A tryptophan, set in a loop just ahead of two closely spaced cysteines, is the most distinctive residue of the site on this target, a thioredoxin domain-containing protein from Dikarya. The binder is a nanobody, numbered sequentially along its chain rather than by an antibody scheme. All structures and effects here come from computational prediction, not measurement, and real binding may differ.

Target sequence: MPLIEKSYPAIMSAIKGSSLPKTSFLVFYSSIVDGKMWCPDCVDVEPSVREAFDGAEKPEAMLFYVGKKEEWRTPENVARVDWNVRGIPTVIKLEEGKETARVTETEILDKGKWQAFLKN

Starting nanobody: QVKLEESGGGSVQTGGSLRLTCAASGRTSYIDSMGWFRQAPGKEREFVSGINLKGGSTGYADSVKGRFTISRDNAKNTVDLQMNSLKPEDTAIYYCAAAYDTEIIWSEFAADYWGQGTQVTVSS

Predicted structure:
């Protein structure tokens, strides 16, 4: 399946329903400003994340942009409140709708840790 | 891809001094500011001091003004916090923070990178 952005209500609805595959992923990125994600770490991981999730026979992943800098840099951001996301990029692994693991930029860029995270 | 490593923590008596150092490595050219936060047991993490790496402007929490001094060494990619006249209420884990595109890291939510922390204990 193509890796595409989903709205936060659509993400939460998919998680609470039974519509997700057994294993699925949430991708938290900075929002796009002037054609580019404003977080350079998000830009750095984008090729690895695209390779892992974008295309036929790839695991299901839902992409959420956390907002512009000022929206991200507040305690009220839904990614911080609902998912305890403390930094971007963050990828969360879900098993039957429940978080079992998460990785940040450093792990995503480490081939061994990234592949271990993606397994199962 | 920025790693922050704190050093210089330890135990001192009231009135003593400690110097903390934070060393940044990796893709440090993106970093515009660095700073220090602290967390005492059972409390929220709070701002201590910050410095802009380009212009050198500084900020301090009211509770440390006049006692703590933040400084930078851009050649070494380090920031130091000189802590004088220490009090028992300064006891905490001290965390280094860094951020891009931020003048001073006044809030933990403006930090993009964090160190693992170093313990400072001030006894009576």
């Amino acid at each position: 399946m193509p890796l595409i952005e989903k709205s936060y209500p659509a993400i939460m609805s998919a998680i609470k329903g039974s519509s997700l595959p057994k294993t699925s992923f949430l991708v938290f990125y900075s929002s796009i400003v002037d054609g580019k994600m404003w977080c350079p770490d998000c830009v750095d991981v984008e090729p690895s994340v695209r390779e892992a999730f974008d295309g036929a026979e790839k695991p299901e992943a839902m992409l959420f942009y956390v907002g512009k800098k000022e929206e991200w840099r507040t305690p009220e951001n839904v990614a911080r409140v609902d998912w305890n996301v403390r930094g971007i990029p963050t990828v969360i692994k879900l098993e039957e709708g429940k978080e079992t693991a998460r990785v940040t930029e450093t792990e995503i860029l480490d081939k061994g840790k990234w592949q271990a995270f993606l397994k199962n | 891809q920025v790693k922050l490593e704190e050093s210089g923590g330890g135990s001192v008596q009231t009135g003593g001094s400690l110097r903390l150092t934070c060393a940044a490595s990796g893709r440090t050219s993106y970093i515009d500011s660095m700073g220090w936060f602290r967390q005492a047991p059972g409390k929220e993490r709070e701002f201590v001091s910050g410095i802009n790496l380009k212009g050198g402007s500084t900020g301090y929490a009211d509770s440390v003004k006049g006692r703590f001094t933040i400084s930078r060494d851009n050649a070494k990619n380090t920031v130091d916090l000189q802590m004088n006249s220490l009090k028992p209420e300064d006891t905490a884990i001290y965390y280094c923070a860094a951020a891009y595109d931020t003048e001073i890291i006044w809030s933990e939510f403006a930090a993009d990178y964090w160190g693992q922390g170093t313990q400072v204990t001030v006894s009576s």

Beside that tryptophan, W38, the target presents a helix carrying P40 and the acidic D41 and D44. A more basic region comprises the loop residues R73, T74 and P75, flanked by helical K69 and R80. Each variant is made from, and compared with, the best design so far, called the template. The first template is the starting nanobody, which has no reliable predicted position on the target.

## Variant 1

R27K+Y100V+A110S is expected to reduce affinity. The swaps keep a positive charge in CDR1, while removing an aromatic ring and adding a small hydroxyl side chain in CDR3. Neither this variant nor the template is placed reliably, so contacts cannot explain the decline.

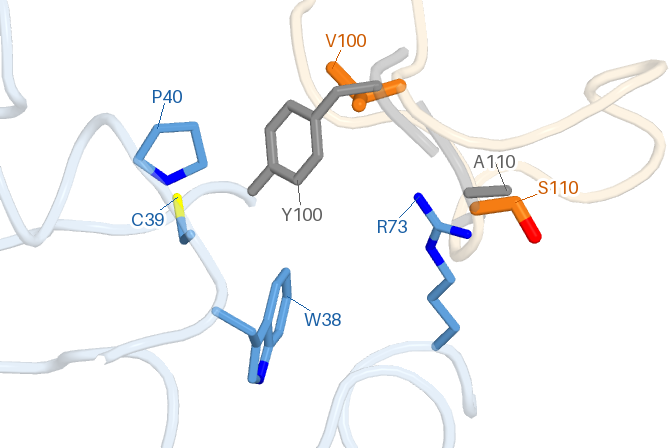
Y100V+A110S is shown with old side chains in gray, new ones in orange, and target W38, C39, P40 and R73 in blue. In every panel, a dashed line is a polar contact in that particular model; the discussion ignores those that don't recur across predictions.

## Variant 2

Y30R is expected to enhance affinity greatly. The previously uncertain complex now has a defined arrangement, in which R30 of CDR1 rests against target P40 and forms salt bridges with D41 and D44. Arginine plausibly suits this helix because its aliphatic stem can cover the proline while its charged tip reaches aspartates one turn apart. Tyrosine offers no such charge. This variant becomes the template.

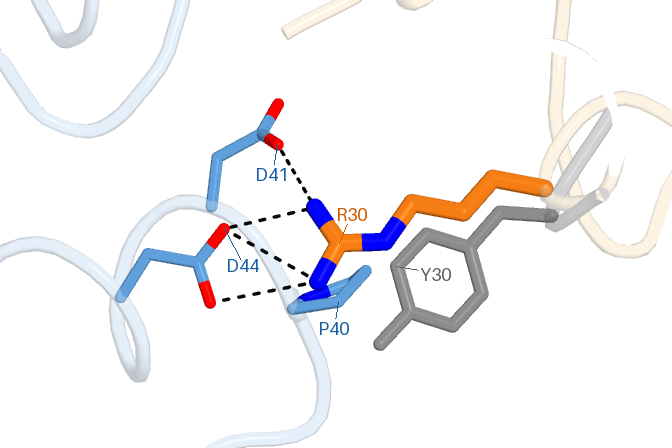
Y30R is shown with target P40, D41 and D44.

## Variant 3

Y100R+D101G+D112E, all in CDR3, is expected to reduce affinity sharply. In the template, Y100 lies against target W38, C39 and P40 and makes a backbone hydrogen bond to R73. Of these, R100 keeps only P40, though it adds a salt bridge to target D41. G101 gives up the salt bridge to target K69, whereas E112 preserves the one to R73. Binder A110 gains packing against R73, but T102 loses its hydrogen bond there. The losses apparently outweigh the gains, although no swap is isolated.

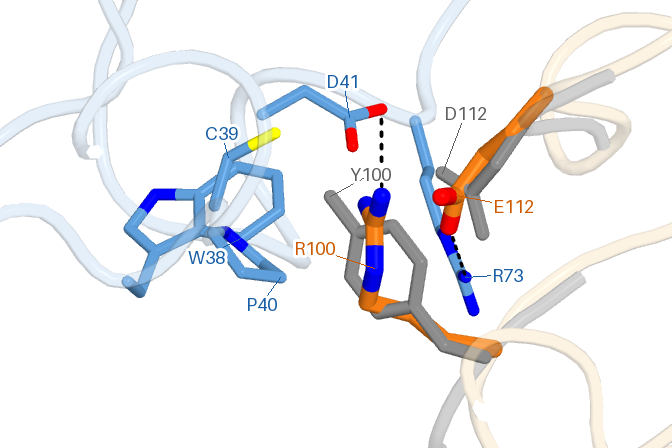
Y100R+D112E is shown with target W38, C39, P40, D41 and R73.

## Variant 4

R27T+Y100V+D112E is expected to reduce affinity by a wide margin. The nanobody no longer settles into a dependable position. Threonine lacks the charge that pairs binder R27 with target D44, valine offers target P40 less surface than tyrosine, and glutamate lengthens the partner of target R73. Any of these may contribute.

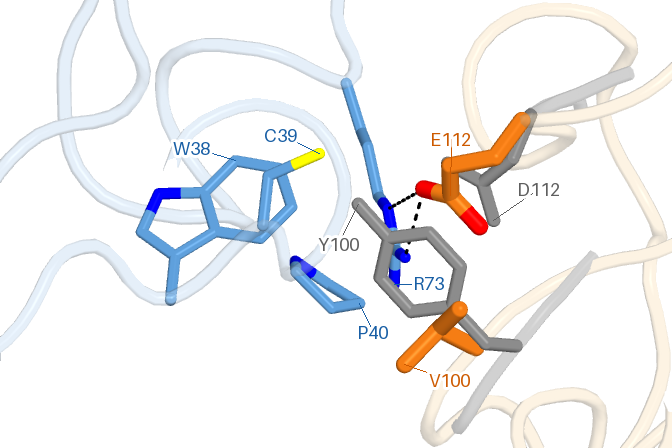
Y100V+D112E appears beside target W38, C39, P40 and R73.

## Variant 5

With Y100N+F109W+D112W, a large reduction in affinity is expected. In the template, F109 of CDR3 spreads over target R73, T74, P75 and R80, with a backbone hydrogen bond to R80. The variant has no trustworthy placement. Possible causes include crowding by the tryptophans, loss of the ring at binder position 100, and removal of the charge facing target R73.

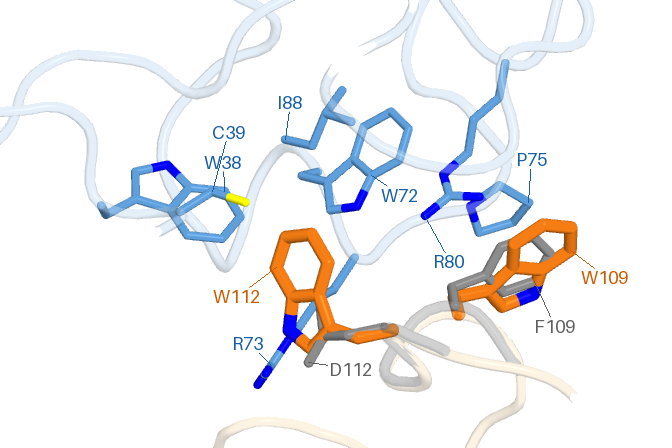
F109W+D112W is shown among target residues including W38, W72, R73, P75 and R80.

## Variant 6

Y100I alone is expected to reduce affinity. Isoleucine retains the packing on target P40 and the backbone hydrogen bond to R73, but no longer reaches W38 or C39. A branched aliphatic side chain may fit this surface less well than a flat ring, which can lie against proline.

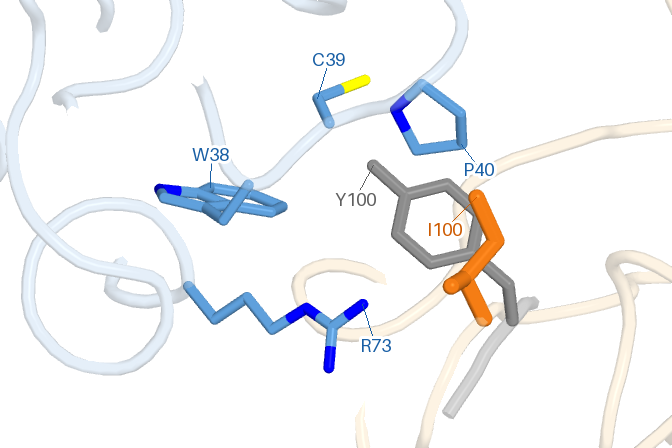
Y100I is shown with target W38, C39, P40 and R73.

## Variant 7

R30S is expected to reduce affinity severely. Serine is short and uncharged, so it cannot reproduce the arginine's salt bridges to target D41 and D44, and it offers P40 little cover. The complex becomes uncertain again, as it is with tyrosine here, which suggests that R30 anchors the nanobody.

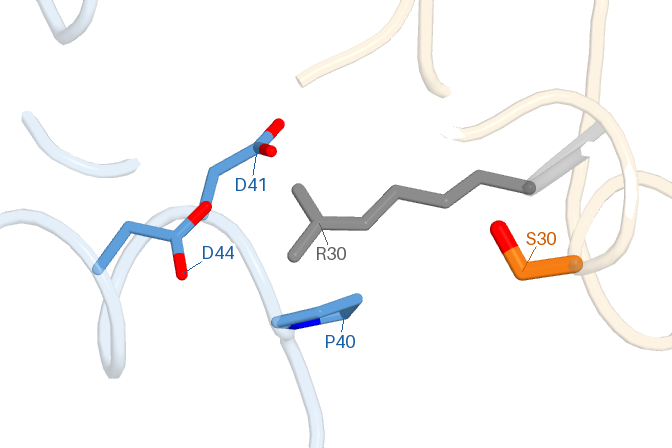
R30S appears beside target P40, D41 and D44.

## Variant 8

Y100F+D101E+Y113S is expected to reduce affinity greatly. No clear binding arrangement remains. The first two swaps are conservative, removing a hydroxyl and lengthening the acid that pairs with target K69. The third removes a CDR3 tyrosine that both packs against and hydrogen-bonds to target D41. That is the largest chemical change, but its effect cannot be separated from the others.

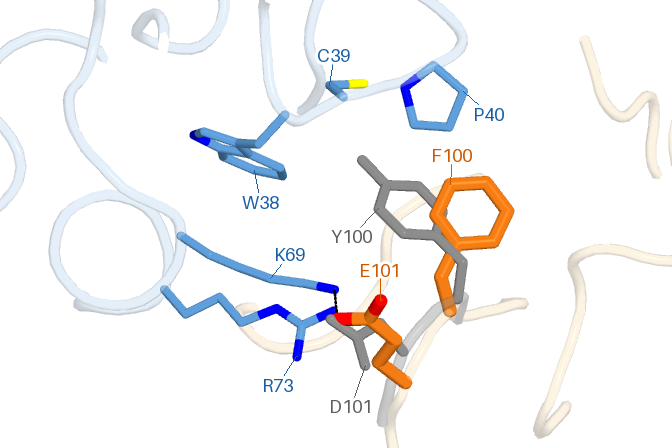
Y100F+D101E is shown with target W38, C39, P40, K69 and R73.

## Variant 9

Y100W+F109L+A110W is expected to leave affinity about unchanged. Binder W100 touches target C39 and P40 but loses W38 and the backbone bond to R73. L109 covers the same target residues as phenylalanine, without the backbone bond to R80. Where A110 only grazes target R73, W110 packs against it and adds a backbone hydrogen bond, while binder D112 loses its salt bridge. Gains and losses may cancel, and the template is retained.

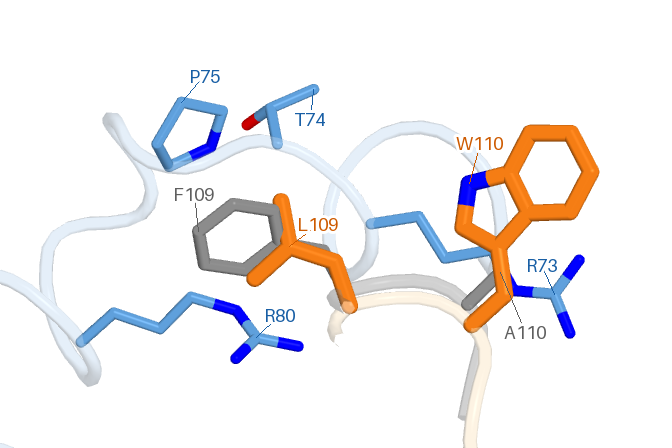
F109L+A110W is shown with target R73, T74, P75 and R80.

## Variant 10

F109M is expected to reduce affinity steeply. Methionine still meets target R73, P75 and R80, but loses T74 and the backbone hydrogen bond to R80. Hydrophobic character alone seems insufficient here, perhaps because a flexible, unbranched chain covers the patch less steadily.

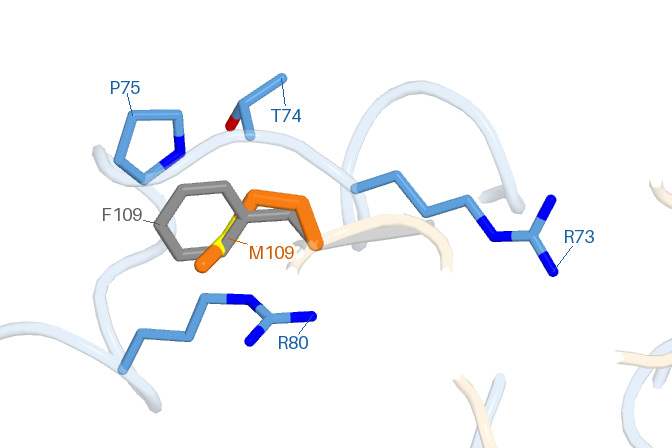
F109M appears against target R73, T74, P75 and R80.

## Variant 11

For R27T+T102I+F109T, affinity is expected to fall. Binder position 27 loses its salt bridge to target D44, and position 102 in CDR3 trades a hydrogen bond to R73 for packing. T109 keeps the phenylalanine's contacts and adds a hydrogen bond to the backbone of target R73. The cost could lie in the lost polar contacts or in threonine's smaller surface.

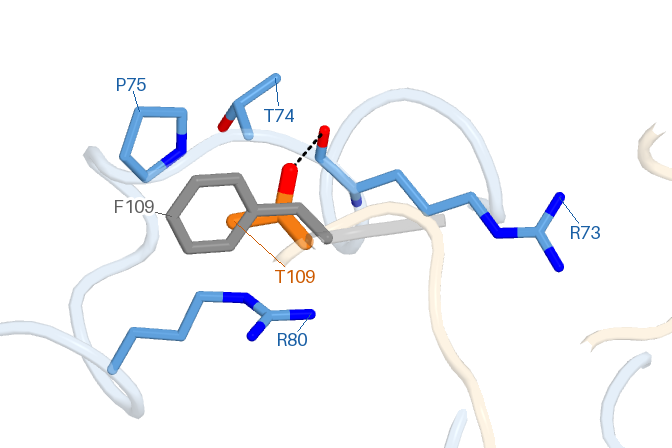
F109T is shown with target R73, T74, P75 and R80.

## Variant 12

Y100H+F109G+A110K is expected to reduce affinity strongly. The variant cannot be positioned with confidence. Glycine removes the side chain that covers target R73, T74, P75 and R80, lysine brings a like charge near R73, and histidine shrinks the ring facing P40. Their individual shares are unresolved.

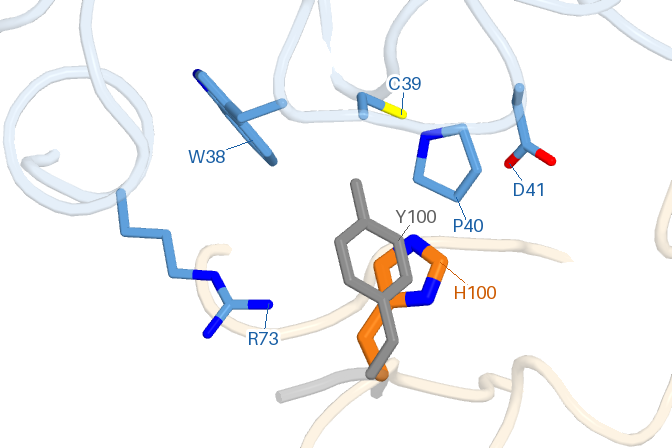
Y100H is shown with target W38, C39, P40, D41 and R73.

## Variant 13

F109A on its own is expected to reduce affinity greatly. Alanine keeps contact with target R73 and T74 and the backbone bond to R80, but no longer packs against P75 or R80. Together with F109M, this suggests that the side chain needs to span the whole patch.

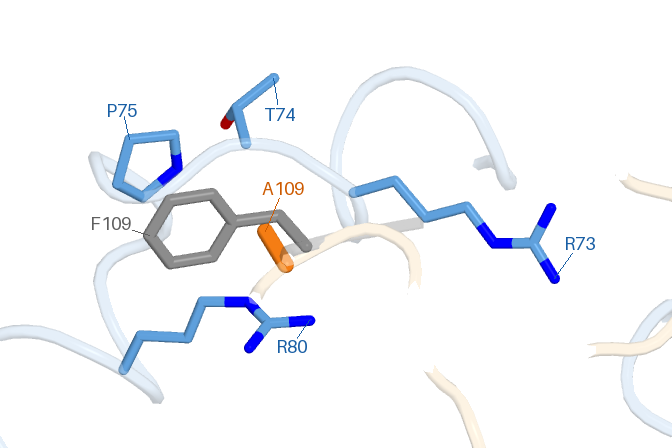
F109A appears beside target R73, T74, P75 and R80.

## Variant 14

R27Y+R30S+Y100D is expected to reduce affinity drastically. Both CDR1 arginines facing the target's acidic helix disappear, a carboxylate replaces the ring on target P40, and the placement becomes unreliable. R30S alone causes a large predicted loss, so it could account for this result without the other swaps.

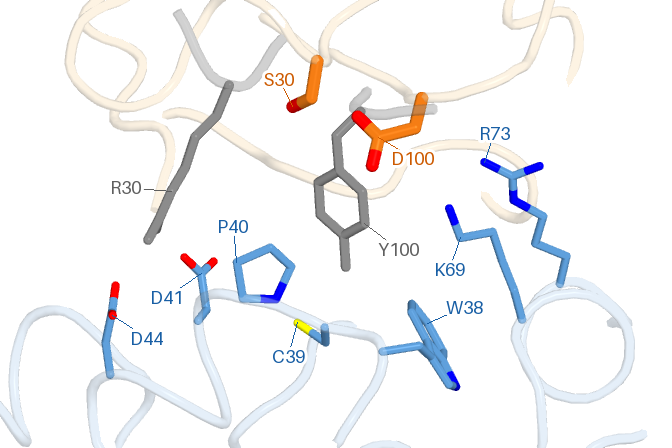
R30S+Y100D is shown among target residues including W38, P40, D41, D44 and R73.

## Variant 15

M34S+T102V+F109Y is expected to enhance affinity. Binder Y109 preserves the packing across target R73, T74, P75 and R80 and the backbone bond to R80. V102 gives up threonine's hydrogen bond and only brushes target R73, while position 34 in CDR1 has no lasting target contact before or after. The contacts do not explain the gain, and all three swaps pass together into the new template.

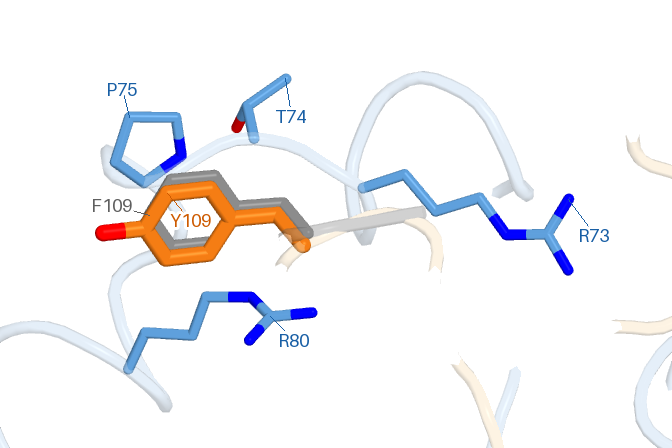
F109Y is shown with target R73, T74, P75 and R80.

## Variant 16

Y100H is expected to make little difference to affinity. Histidine keeps target P40 and the backbone bond to R73 while losing W38 and C39, so those last contacts appear dispensable. Isoleucine makes the same contacts yet fares worse than tyrosine, which hints that a flat ring matters, although the two swaps are made in different templates. The template keeps Y100.

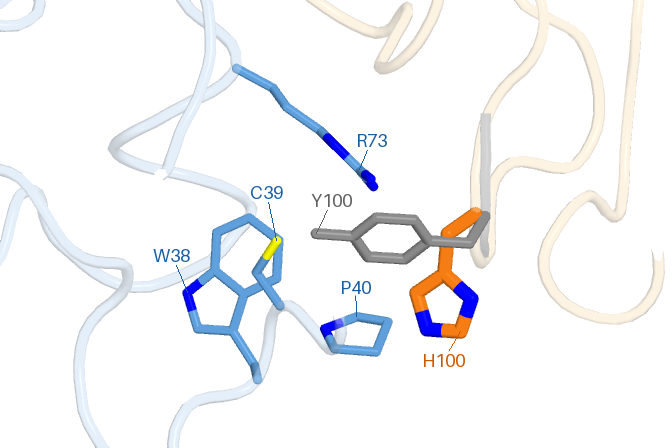
Y100H appears beside target W38, C39, P40 and R73.

## Variant 17

S29D+A99G+A110D is expected to enhance affinity. Binder positions 29 in CDR1 and 99 in CDR3 make no persistent target contact in either form, and D110, like alanine, only skims target R73. Binder R27 loses its salt bridge to D44, and Y109 its backbone bond to R80, so direct contacts do not account for the improvement. Longer-range attraction to the target's basic region or altered loop flexibility might contribute. All three swaps are kept.

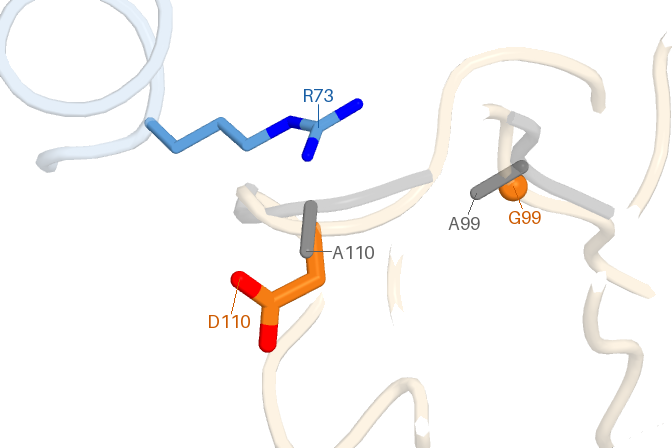
A99G+A110D is shown with target R73.

## The resulting design

Variant 17 is the best design overall. It carries S29D+Y30R+M34S+A99G+T102V+F109Y+A110D, has a confidently modelled interface, and is expected to have far higher affinity than the starting nanobody.

Final sequence: QVKLEESGGGSVQTGGSLRLTCAASGRTDRIDSSGWFRQAPGKEREFVSGINLKGGSTGYADSVKGRFTISRDNAKNTVDLQMNSLKPEDTAIYYCAAGYDVEIIWSEYDADYWGQGTQVTVSS

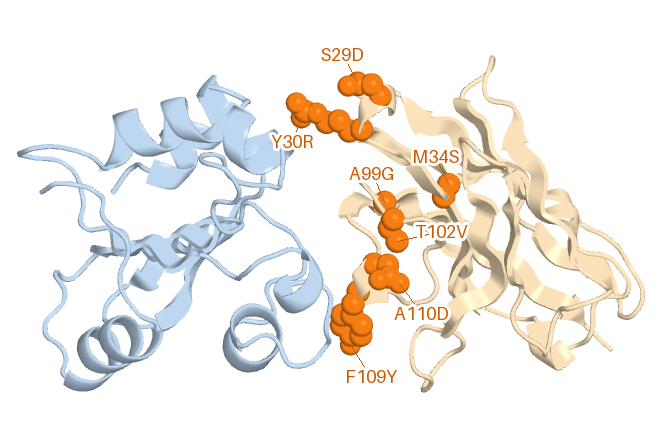
The whole final complex shows the target in pale blue and the binder in pale orange, with side chains that differ from the start as orange spheres.

## What this target wants from a binder

The predictions most clearly favor arginine at binder position 30, covering target P40 and pairing with D41 and D44. In CDR3, they favor a flat ring at position 100 against target P40, and a side chain at 109 that spans target R73, T74, P75 and R80, as tyrosine and phenylalanine do.

Around these, the final model pairs binder D101 with target K69, binder D112 with target R73, and binder Y113 with target D41, although no single swap establishes their value. In the framework, Q1 contacts target E105 and L109, and R45 sits near the like-charged target R86. Neither framework position is tested.

The predictions disfavor serine or tyrosine at position 30, isoleucine at 100, and methionine or alanine at 109. Combinations that strip the charge from 101 or 112, or the ring from 113, also fare poorly. Overall, they favor a positive anchor on the target's acidic helix, acidic partners for its basic region, and aromatic cover over its prolines P40 and P75.